Recognition of a DUF427 domain-containing protein by an antibody Fv

A tryptophan, set beside a histidine in a loop, is the most distinctive residue of this site on a DUF427 domain-containing protein. Around the pair lie a strand of isoleucines, a glutamate and an asparagine just beyond it, and another loop bearing a leucine. The binder is an antibody Fv with chains VH and VL, and numbering is sequential along each chain. All structures and binding outcomes described here are computed, not measured.

Target: MKAIWNNQIVAESANTIIIENNHYFPPESINPTYFKDSDTTSTCHWKGTANYKTIVVDGVANEDAAWYYANPSALAKGIAGYYAFWKGVKIES

Starting design: VH: QVQLVQSGAEVKKPGASVKVSCKASGYLFTSRLIHWVRQAPGQGLEWMGYIVILFDKPKYNEKFRGKATMTSDTSASTAYMELSSLRSDDTAVYYCARPGSPSNALKYWGQGTTVTVSS VL: DIVMTQSPSTLSASVGDRVTITCKASQDIDDQLAWYQQKPGKAPKLLISDADTLQSGVPSRFSGSGSGTEFTLTISSLQPDDFATYFCQQNYDPAFTFGQGTKLEIK

Co-folded model of the target and the binder:
């Protein structure tokens, strides 16, 4: 699976986890040069508090386009540090 | 077409246990939570909890902690709910249900399993 | 637990009437509110998700509105098929509690 923003692969893995129609990419599968910190958080009733990253490729930013659970709830420990994508980030194989 | 098919009606005596099954089809079974909801005769709907299938981890409504045990068998695409130490007030219809996407609202429902507890 | 209070408990109306059912949450639940229809001996059917999102295959005479603590389900022109019990449910925080239900009786 590949996550693509502005014609560049920002994450790639054969070992993604599918939850609620989202592919969760292992933390080692991202290209960290494209990711910027964000103060945005959200809370899921079973995964816990998600942290966000902004994706920037060749100066084109997609604000809060990735989320991950740094410290997930006990129900979701198996995806700790995994990244999922939205806001027009393409997911393809 | 997502489908949830539950096991048949059960008649039990007080003190017994019962295990209700919910067989899922039409989607990747591990990708979604399965919720359990009960309805006593002539009464409203009551949320009992859900199970995170992928990680085999239940979350219970505190009211049903110790009464209900939620499990799954991913090789059979089936969720289970076991009720222990049955009492007459456990008589109800028990539903399994699955959320739609992206909402947490329960879009897909099993047909219900009637459990009757009588002496 | 978030308490969901429906009103009225029973509603009698005629075919063609506009009916409104209200659901009140004991705390702010944003738009995380669902409406279900249940006919005798059947599983509940989801009508509305996220307060106002009509589900596929549900007639357009059904609509939902509200946010925060007060929500309404409206049937704009009541049909014979709408005889049922209606439930709201909050999907904001577990336990995902239901309202006590509203029985809609057709005169």
């Amino acid at each position: 699976m590949k996550a693509i923003w502005n014609n560049q692969i920002v994450a790639e893995s054969a070992n993604t986890i599918i939850i609620e129609n989202n592919h969760y990419f292992p933390p080692e599968s991202i290209n960290p040069t494209y990711f910027k910190d964000s103060d945005t958080t959200s809370t899921c009733h079973w995964k816990g508090t998600a942290n966000y990253k902004t994706i920037v490729v060749d100066g084109v930013a997609n604000e809060d386009a990735a989320w991950y659970y740094a410290n997930p709830s006990a129900l979701a420990k198996g995806i700790a540090g995994y990244y999922a994508f939205w806001k027009g980030v393409k997911i393809e194989s | 077409q997502v489908q949830l098919v539950q096991s048949g009606a059960e008649v039990k005596k007080p003190g017994a246990s019962v295990k209700v099954s919910c067989k899922a089809s039409g989607y990747l079974f591990t990708s979604r939570l399965i919720h359990w909801v009960r309805q006593a005769p002539g009464q409203g709907l009551e949320w009992m909890g859900y199970i995170v299938i992928l990680f085999d981890k239940p979350k219970y409504n505190e009211k049903f902690r110790g009464k209900a045990t939620m499990t799954s068998d991913t090789s059979a695409s089936t969720a289970y709910m076991e009720l222990s130490s049955l009492r007459s007030d456990d008589t109800a219809v028990y539903y399994c249900a699955r959320p739609g996407s992206p909402s947490n609202a329960l879009k897909y429902w099993g047909q219900g399993t009637t459990v009757t507890v009588s002496s | 637990d978030i308490v969901m209070t429906q009103s009225p408990s029973t509603l009698s109306a005629s075919v063609g009437d506009r009916v409104t059912i209200t659901c009140k949450a004991s705390q702010d639940i944003d738009d995380q509110l669902a409406w279900y229809q249940q006919k005798p001996g059947k599983a509940p059917k989801l009508l509305i998700s996220d307060a106002d999102t009509l589900q596929s295959g549900v007639p357009s005479r059904f609509s939902g509105s509200g946010s925060g603590t007060e929500f309404t389900l409206t049937i704009s022109s009541l049909q014979p098929d709408d005889f049922a019990t209606y439930f709201c449910q909050q999907n904001y925080d577990p336990a995902f509690t239901f309202g006590q239900g509203t029985k809609l009786e057709i005169k």

In the starting model, VH Leu33, Tyr50, Val52 and Phe55 gather around target Trp46, while VH Tyr50 and VL Pro94 and Phe96 meet target His45. CDR-H1 runs alongside target Ile18, Glu20 and Asn21, and CDR-H2 covers target Ile19 and Leu75. Each step makes its swaps in the running best, which at first is this starting design.

Step 1. Swapping VH proline 99 to glutamate and VL proline 94 to aspartate seems to enhance predicted affinity, and both are kept. VH Pro99, in CDR-H3, has no lasting contact with the target, whereas glutamate rests against target His45 and hydrogen-bonds to it. In CDR-L3, VL Asp94 replaces proline's nonpolar contact with a hydrogen bond to the same histidine. Carboxylates are good partners for an imidazole, which may outweigh the like charge of target Glu20 near VH Glu99 and the loss of hydrogen bonds from VH Arg32 and Tyr50. Neither swap can be credited alone.

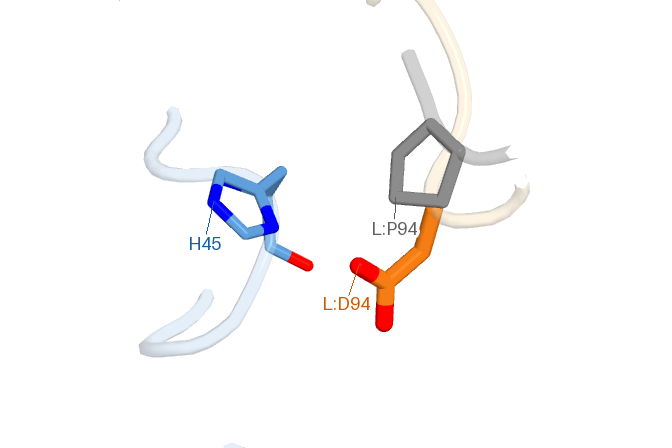
VL proline 94 to aspartate beside target His45, with the old side chain gray, the new one orange and the target's residue blue. In every panel, a dashed line is a polar contact in that particular model; the text counts only contacts that most of the models share.

Step 2. The variant with VH tyrosine 50 to tryptophan is predicted to associate far less readily than the running best, and is set aside. This CDR-H2 tyrosine touches target His45, Trp46 and Leu75 at once. The variant cannot be placed reliably on the target, so its contacts are unknown, but the larger indole may not fit between those residues.

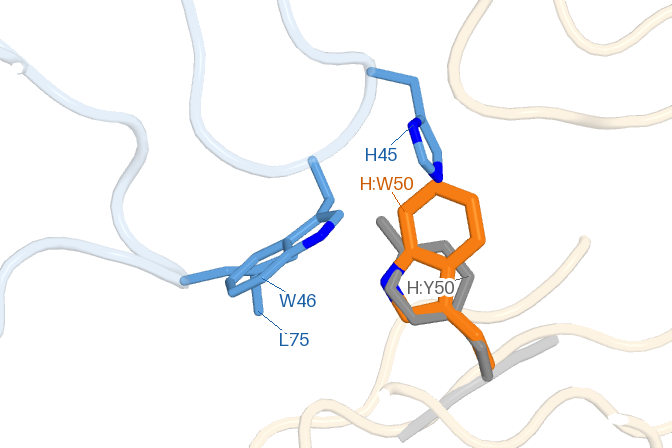
VH tyrosine 50 to tryptophan, with target His45, Trp46 and Leu75.

Step 3. With VH arginine 32 to phenylalanine in place, the modelled binder appears to outbind the running best, and the swap is kept. In CDR-H1, arginine lies against target Glu20, while the phenyl ring covers both Glu20 and Asn21. VL Asp94 also settles against target His45 and Trp46, although CDR-H2 gives up some contacts. The arginine shows no salt bridge to the glutamate, so a flat ring may offer a better fit at little electrostatic cost.

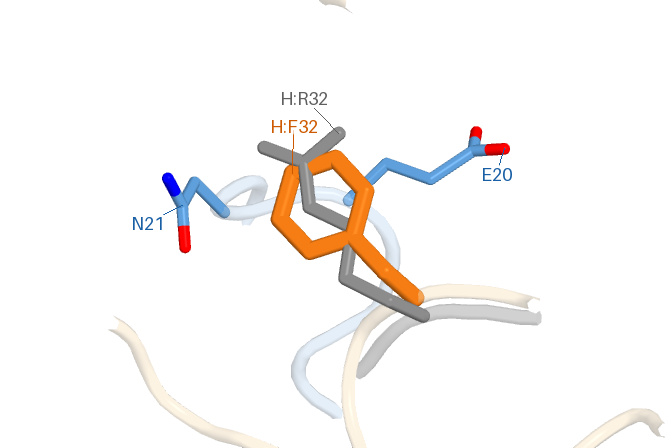
VH arginine 32 to phenylalanine, with target Glu20 and Asn21.

Step 4. Swapping VH serine 31 to aspartate and VH glutamate 99 to tyrosine seems to diminish predicted affinity greatly, and neither is kept. VH Ser31, in CDR-H1, sits against target Ile18 and Ile19 and shares a main-chain hydrogen bond with target Glu20. No dependable model of the new complex emerges. Aspartate would bring a negative charge near that glutamate, and tyrosine removes a carboxylate partner of target His45, so either could be responsible.

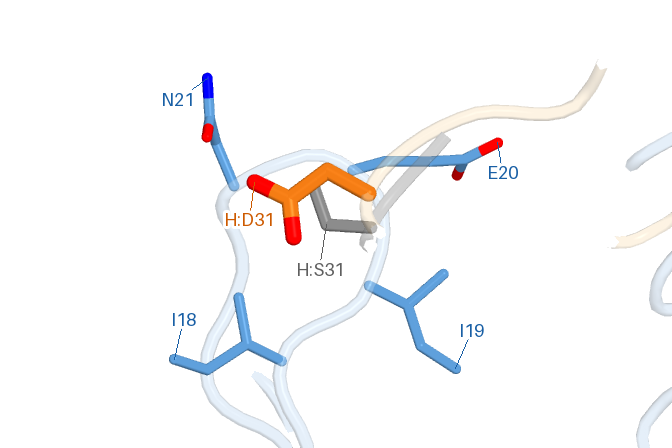
VH serine 31 to aspartate, with target Ile18, Ile19, Glu20 and Asn21.

Step 5. The variant with VL phenylalanine 96 to lysine is expected to associate less readily than the running best, and phenylalanine stays. Its ring, in CDR-L3, leans on target His45, which lysine only grazes. VL Asp94 also loses its close fit against target His45 and Trp46, while CDR-H2 regains some contacts. An aromatic face probably supports the histidine better than a flexible, charged chain does.

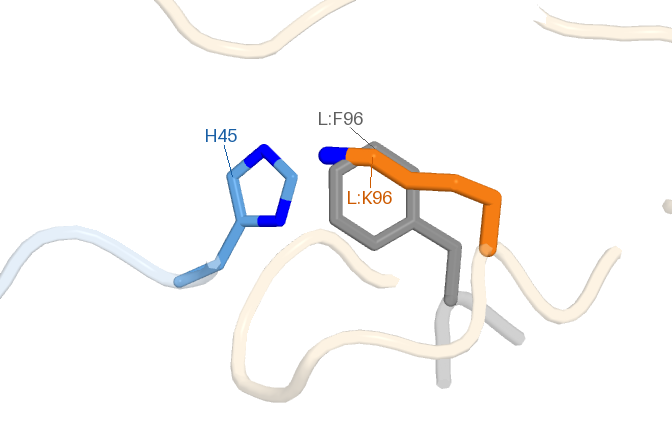
VL phenylalanine 96 to lysine, with target His45.

Step 6. With VH serine 31 to leucine and VH asparagine 104 to threonine in place, the binder is predicted to fall far short of the running best, and both are dropped. The serine lies close along the target's isoleucine strand, and the asparagine, in CDR-H3, touches target His45. The variant's position on the target is uncertain. Leucine may crowd the strand, or branched threonine may sit poorly by the histidine, but the effects cannot be separated.

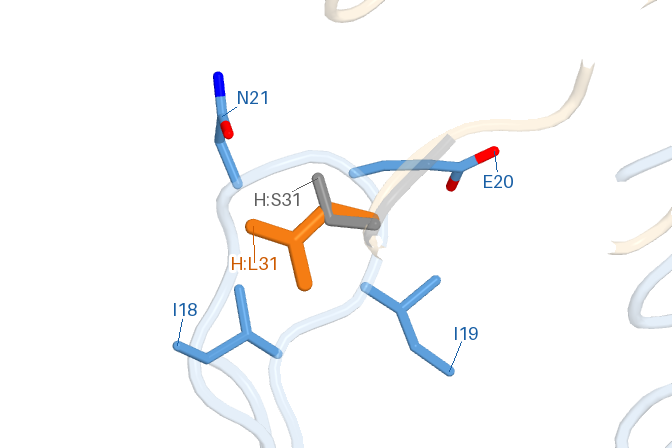
VH serine 31 to leucine, laid onto the earlier design's pose, with target Ile18, Ile19, Glu20 and Asn21.

Step 7. Swapping VH phenylalanine 32 to leucine and VL phenylalanine 96 to proline seems to diminish computed affinity sharply, and the running best stands. The pair removes one ring from target Glu20 and Asn21 and another from target His45, and yields no trustworthy complex. Lost aromatic surface is a plausible cause, though proline may also distort CDR-L3.

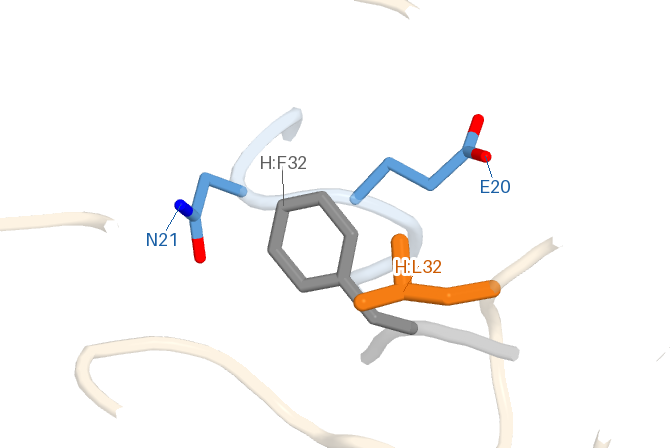
VH phenylalanine 32 to leucine, with target Glu20 and Asn21.

Step 8. The variant with VH proline 58 to threonine is predicted to associate more readily than the running best, and takes its place. Proline makes no persistent target contact from this CDR-H2 position, and threonine merely brushes target Leu75. The contacts do not explain the gain, which might come from a less constrained backbone.

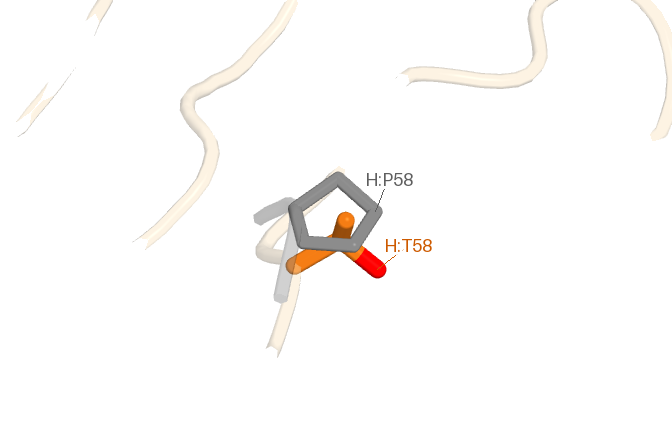
VH proline 58 to threonine, with no target residue near enough to be drawn.

Step 9. With VH leucine 33 to phenylalanine and VH threonine 58 to isoleucine in place, the modelled binder appears to underperform the running best by a wide margin, and neither is kept. VH Leu33, in CDR-H1, presses against target Trp46, whereas VH Thr58 hardly reaches target Leu75. The new contacts cannot be read with confidence. A phenyl ring may be too bulky beside the tryptophan, but the isoleucine could also contribute.

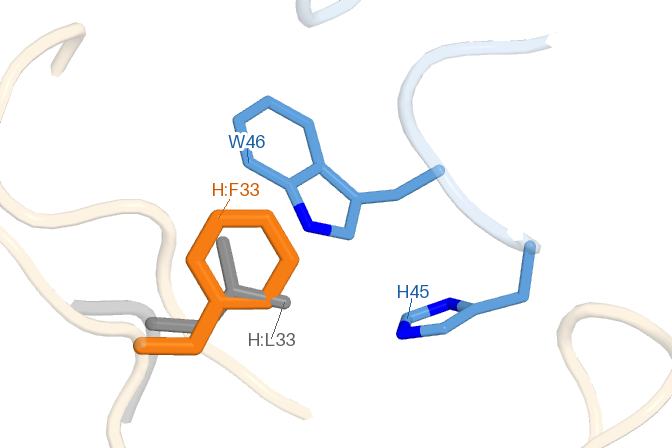
VH leucine 33 to phenylalanine, with target His45 and Trp46.

Step 10. Swapping VH leucine 33 to proline and VH leucine 54 to isoleucine seems to diminish predicted affinity greatly, and both are discarded. Proline still meets target Trp46, and the isoleucine, in CDR-H2, reaches target Ile17 as well as Ile19. VH Phe55 gains target Ala76, while VL Asp94 loses touch with target Trp46. A broader set of contacts evidently need not mean better predicted binding.

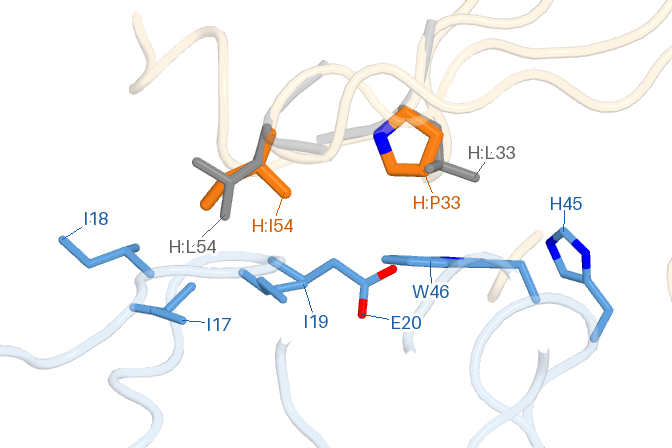
VH leucine 54 to isoleucine and VH leucine 33 to proline, with target Ile17 through Glu20, His45 and Trp46.

Step 11. The variant with VH leucine 33 to asparagine is expected to associate less readily than the running best, and leucine stays. Asparagine, similar in size, keeps the contact with target Trp46. VH Asn104 gains a hydrogen bond to target Glu20, but VH Ser31 slips from target Ile18 and VL Asp94 from target Trp46. A polar amide is probably a poorer neighbor for the indole than leucine's hydrocarbon.

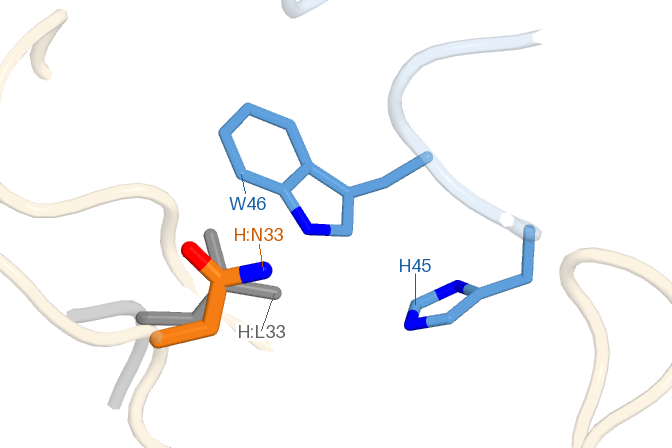
VH leucine 33 to asparagine, with target His45 and Trp46.

Step 12. With VH leucine 33 to proline as its only swap, the binder is predicted to underperform the running best severely, and is set aside. Proline again touches target Trp46, but VL Asp94 no longer nestles against target His45 and Trp46. This swap alone thus suffices for a large loss like that in step 10. Proline is shorter than leucine and lacks a backbone NH, so it may disturb the structure that receives the tryptophan.

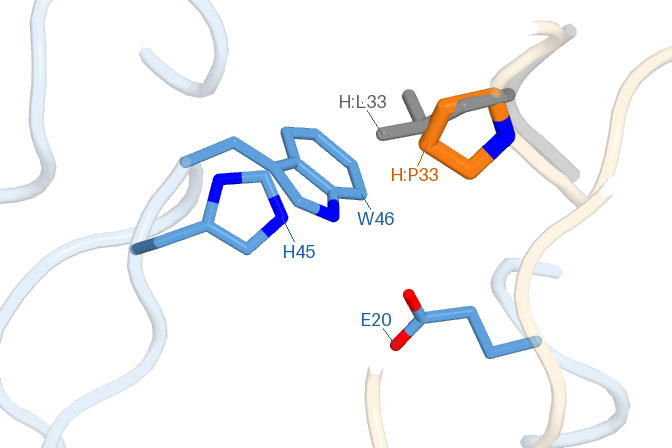
VH leucine 33 to proline, with target Glu20, His45 and Trp46.

Step 13. Swapping VH leucine 54 to valine seems to enhance predicted affinity, and valine is carried forward. Both side chains rest on target Ile19, so the contacts leave the gain unexplained. The smaller, less flexible valine may simply fit the strand more comfortably.

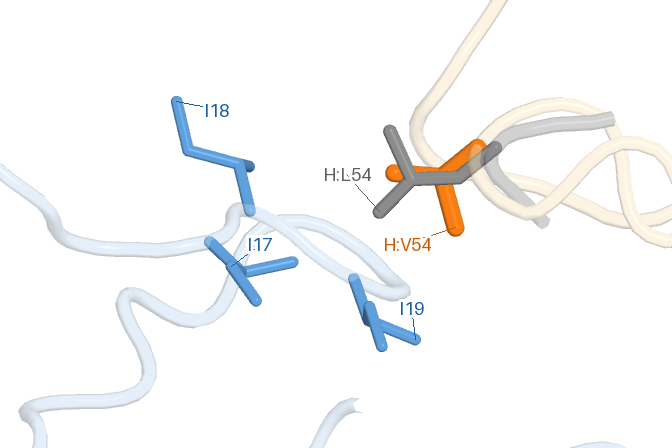
VH leucine 54 to valine, with target Ile17, Ile18 and Ile19.

Step 14. The variant with VH lysine 57 to leucine and VH asparagine 104 to histidine is predicted to associate more readily than the running best, and replaces it. In CDR-H2, leucine keeps lysine's contact with target Leu75 and removes a charge from beside that nonpolar residue. In CDR-H3, histidine keeps asparagine's contact with target His45 and extends to target Cys44. Either swap, or both, could supply the gain.

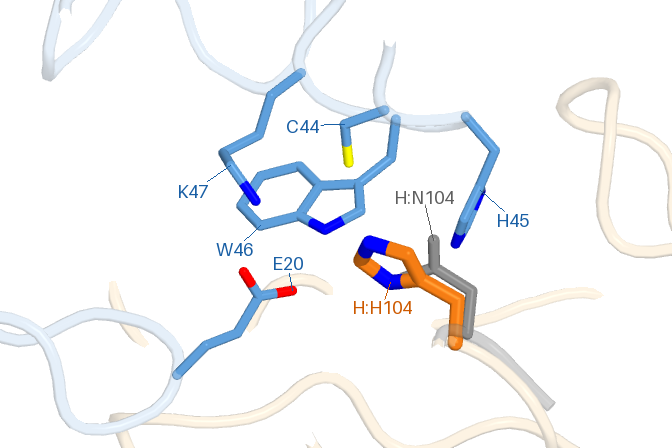
VH asparagine 104 to histidine, with target Glu20, Cys44, His45, Trp46 and Lys47.

Step 15. With VH threonine 30 to methionine and VH glutamate 99 to aspartate in place, the modelled binder appears to underperform the running best, and neither is kept. Threonine, in CDR-H1, skims target Ile18, and methionine finds no stable contact. Aspartate loses the hydrogen bond to target His45 yet remains near target Glu20. The shorter acid probably keeps the repulsion without the benefit, although its effect is not isolated.

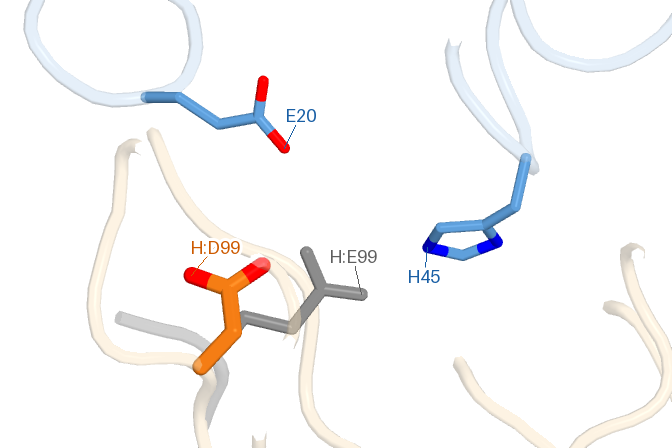
VH glutamate 99 to aspartate, with target Glu20 and His45.

Step 16. Swapping VH leucine 33 to lysine seems to diminish computed affinity greatly, and leucine is retained. Lysine still lies against target Trp46, but VH Ser31 loses hydrogen bonds to the backbone of target Glu20 and Asn21, and VH Tyr50 parts from target His45. Accommodating a long, charged chain in this nonpolar spot may unsettle its neighbors.

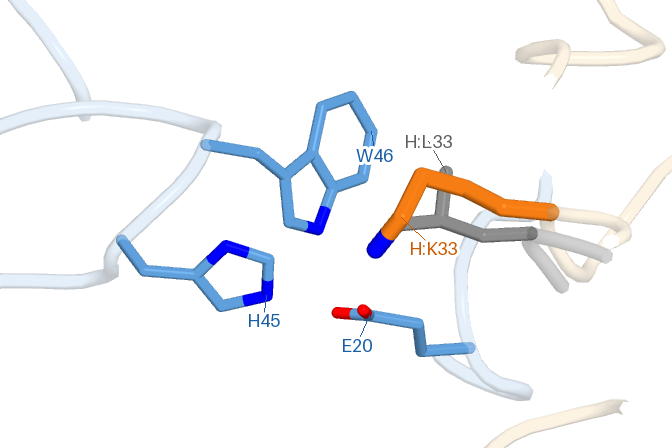
VH leucine 33 to lysine, with target Glu20, His45 and Trp46.

Step 17. The variant with VH leucine 57 to proline is expected to associate less readily than the running best, and is not kept. Both residues touch target Leu75, so the contacts give no clear reason. Proline may restrict the CDR-H2 backbone unfavorably.

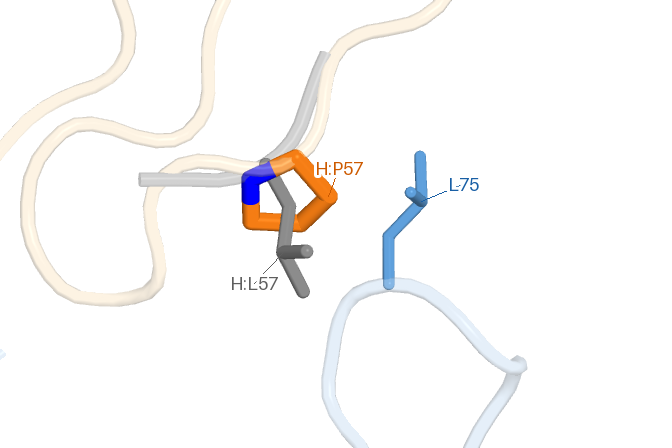
VH leucine 57 to proline, with target Leu75.

The best design overall is the one from step 14, which is predicted to bind far better than the start and has a confidently modelled interface. It differs from the start by VH Phe32, Val54, Leu57, Thr58, Glu99 and His104, and VL Asp94.

Final design: VH: QVQLVQSGAEVKKPGASVKVSCKASGYLFTSFLIHWVRQAPGQGLEWMGYIVIVFDLTKYNEKFRGKATMTSDTSASTAYMELSSLRSDDTAVYYCAREGSPSHALKYWGQGTTVTVSS VL: DIVMTQSPSTLSASVGDRVTITCKASQDIDDQLAWYQQKPGKAPKLLISDADTLQSGVPSRFSGSGSGTEFTLTISSLQPDDFATYFCQQNYDDAFTFGQGTKLEIK

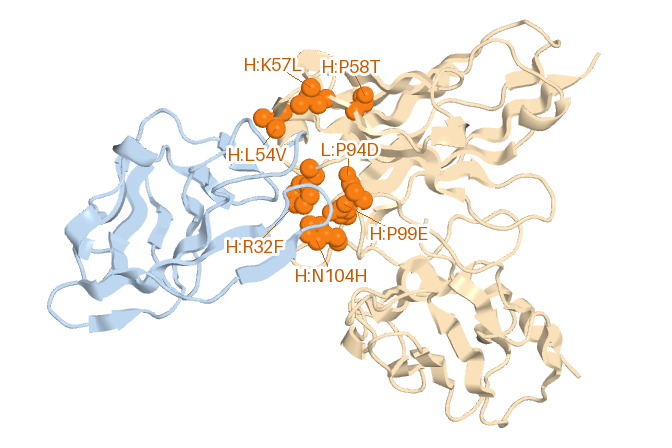
The whole final complex, with the target pale blue, the binder pale orange and the side chains that differ from the start as orange spheres.

The predictions favor a binder that encloses target His45 and Trp46 with a different chemistry for each. For the histidine, they favor hydrogen-bonding carboxylates at VH 99 and VL 94, with glutamate's reach at VH 99, flanked by the rings of VL Phe96, VH Tyr50 and VH His104. For the tryptophan, they favor leucine at VH 33, alongside VH Tyr50 and Val52.

Along the target's isoleucine strand and the loop beyond it, the preferred design has a small serine at VH 31, an aromatic ring at VH 32, and a compact valine at VH 54 next to VH Phe55. Target Leu75 is met by a nonpolar leucine at VH 57.

The predictions argue against asparagine, lysine or proline at VH 33, tryptophan at VH 50, lysine at VL 96, and proline at VH 57 or 58. Larger or acidic residues at VH 31 and a shorter acid at VH 99 also look unfavorable, although that evidence comes only from paired swaps.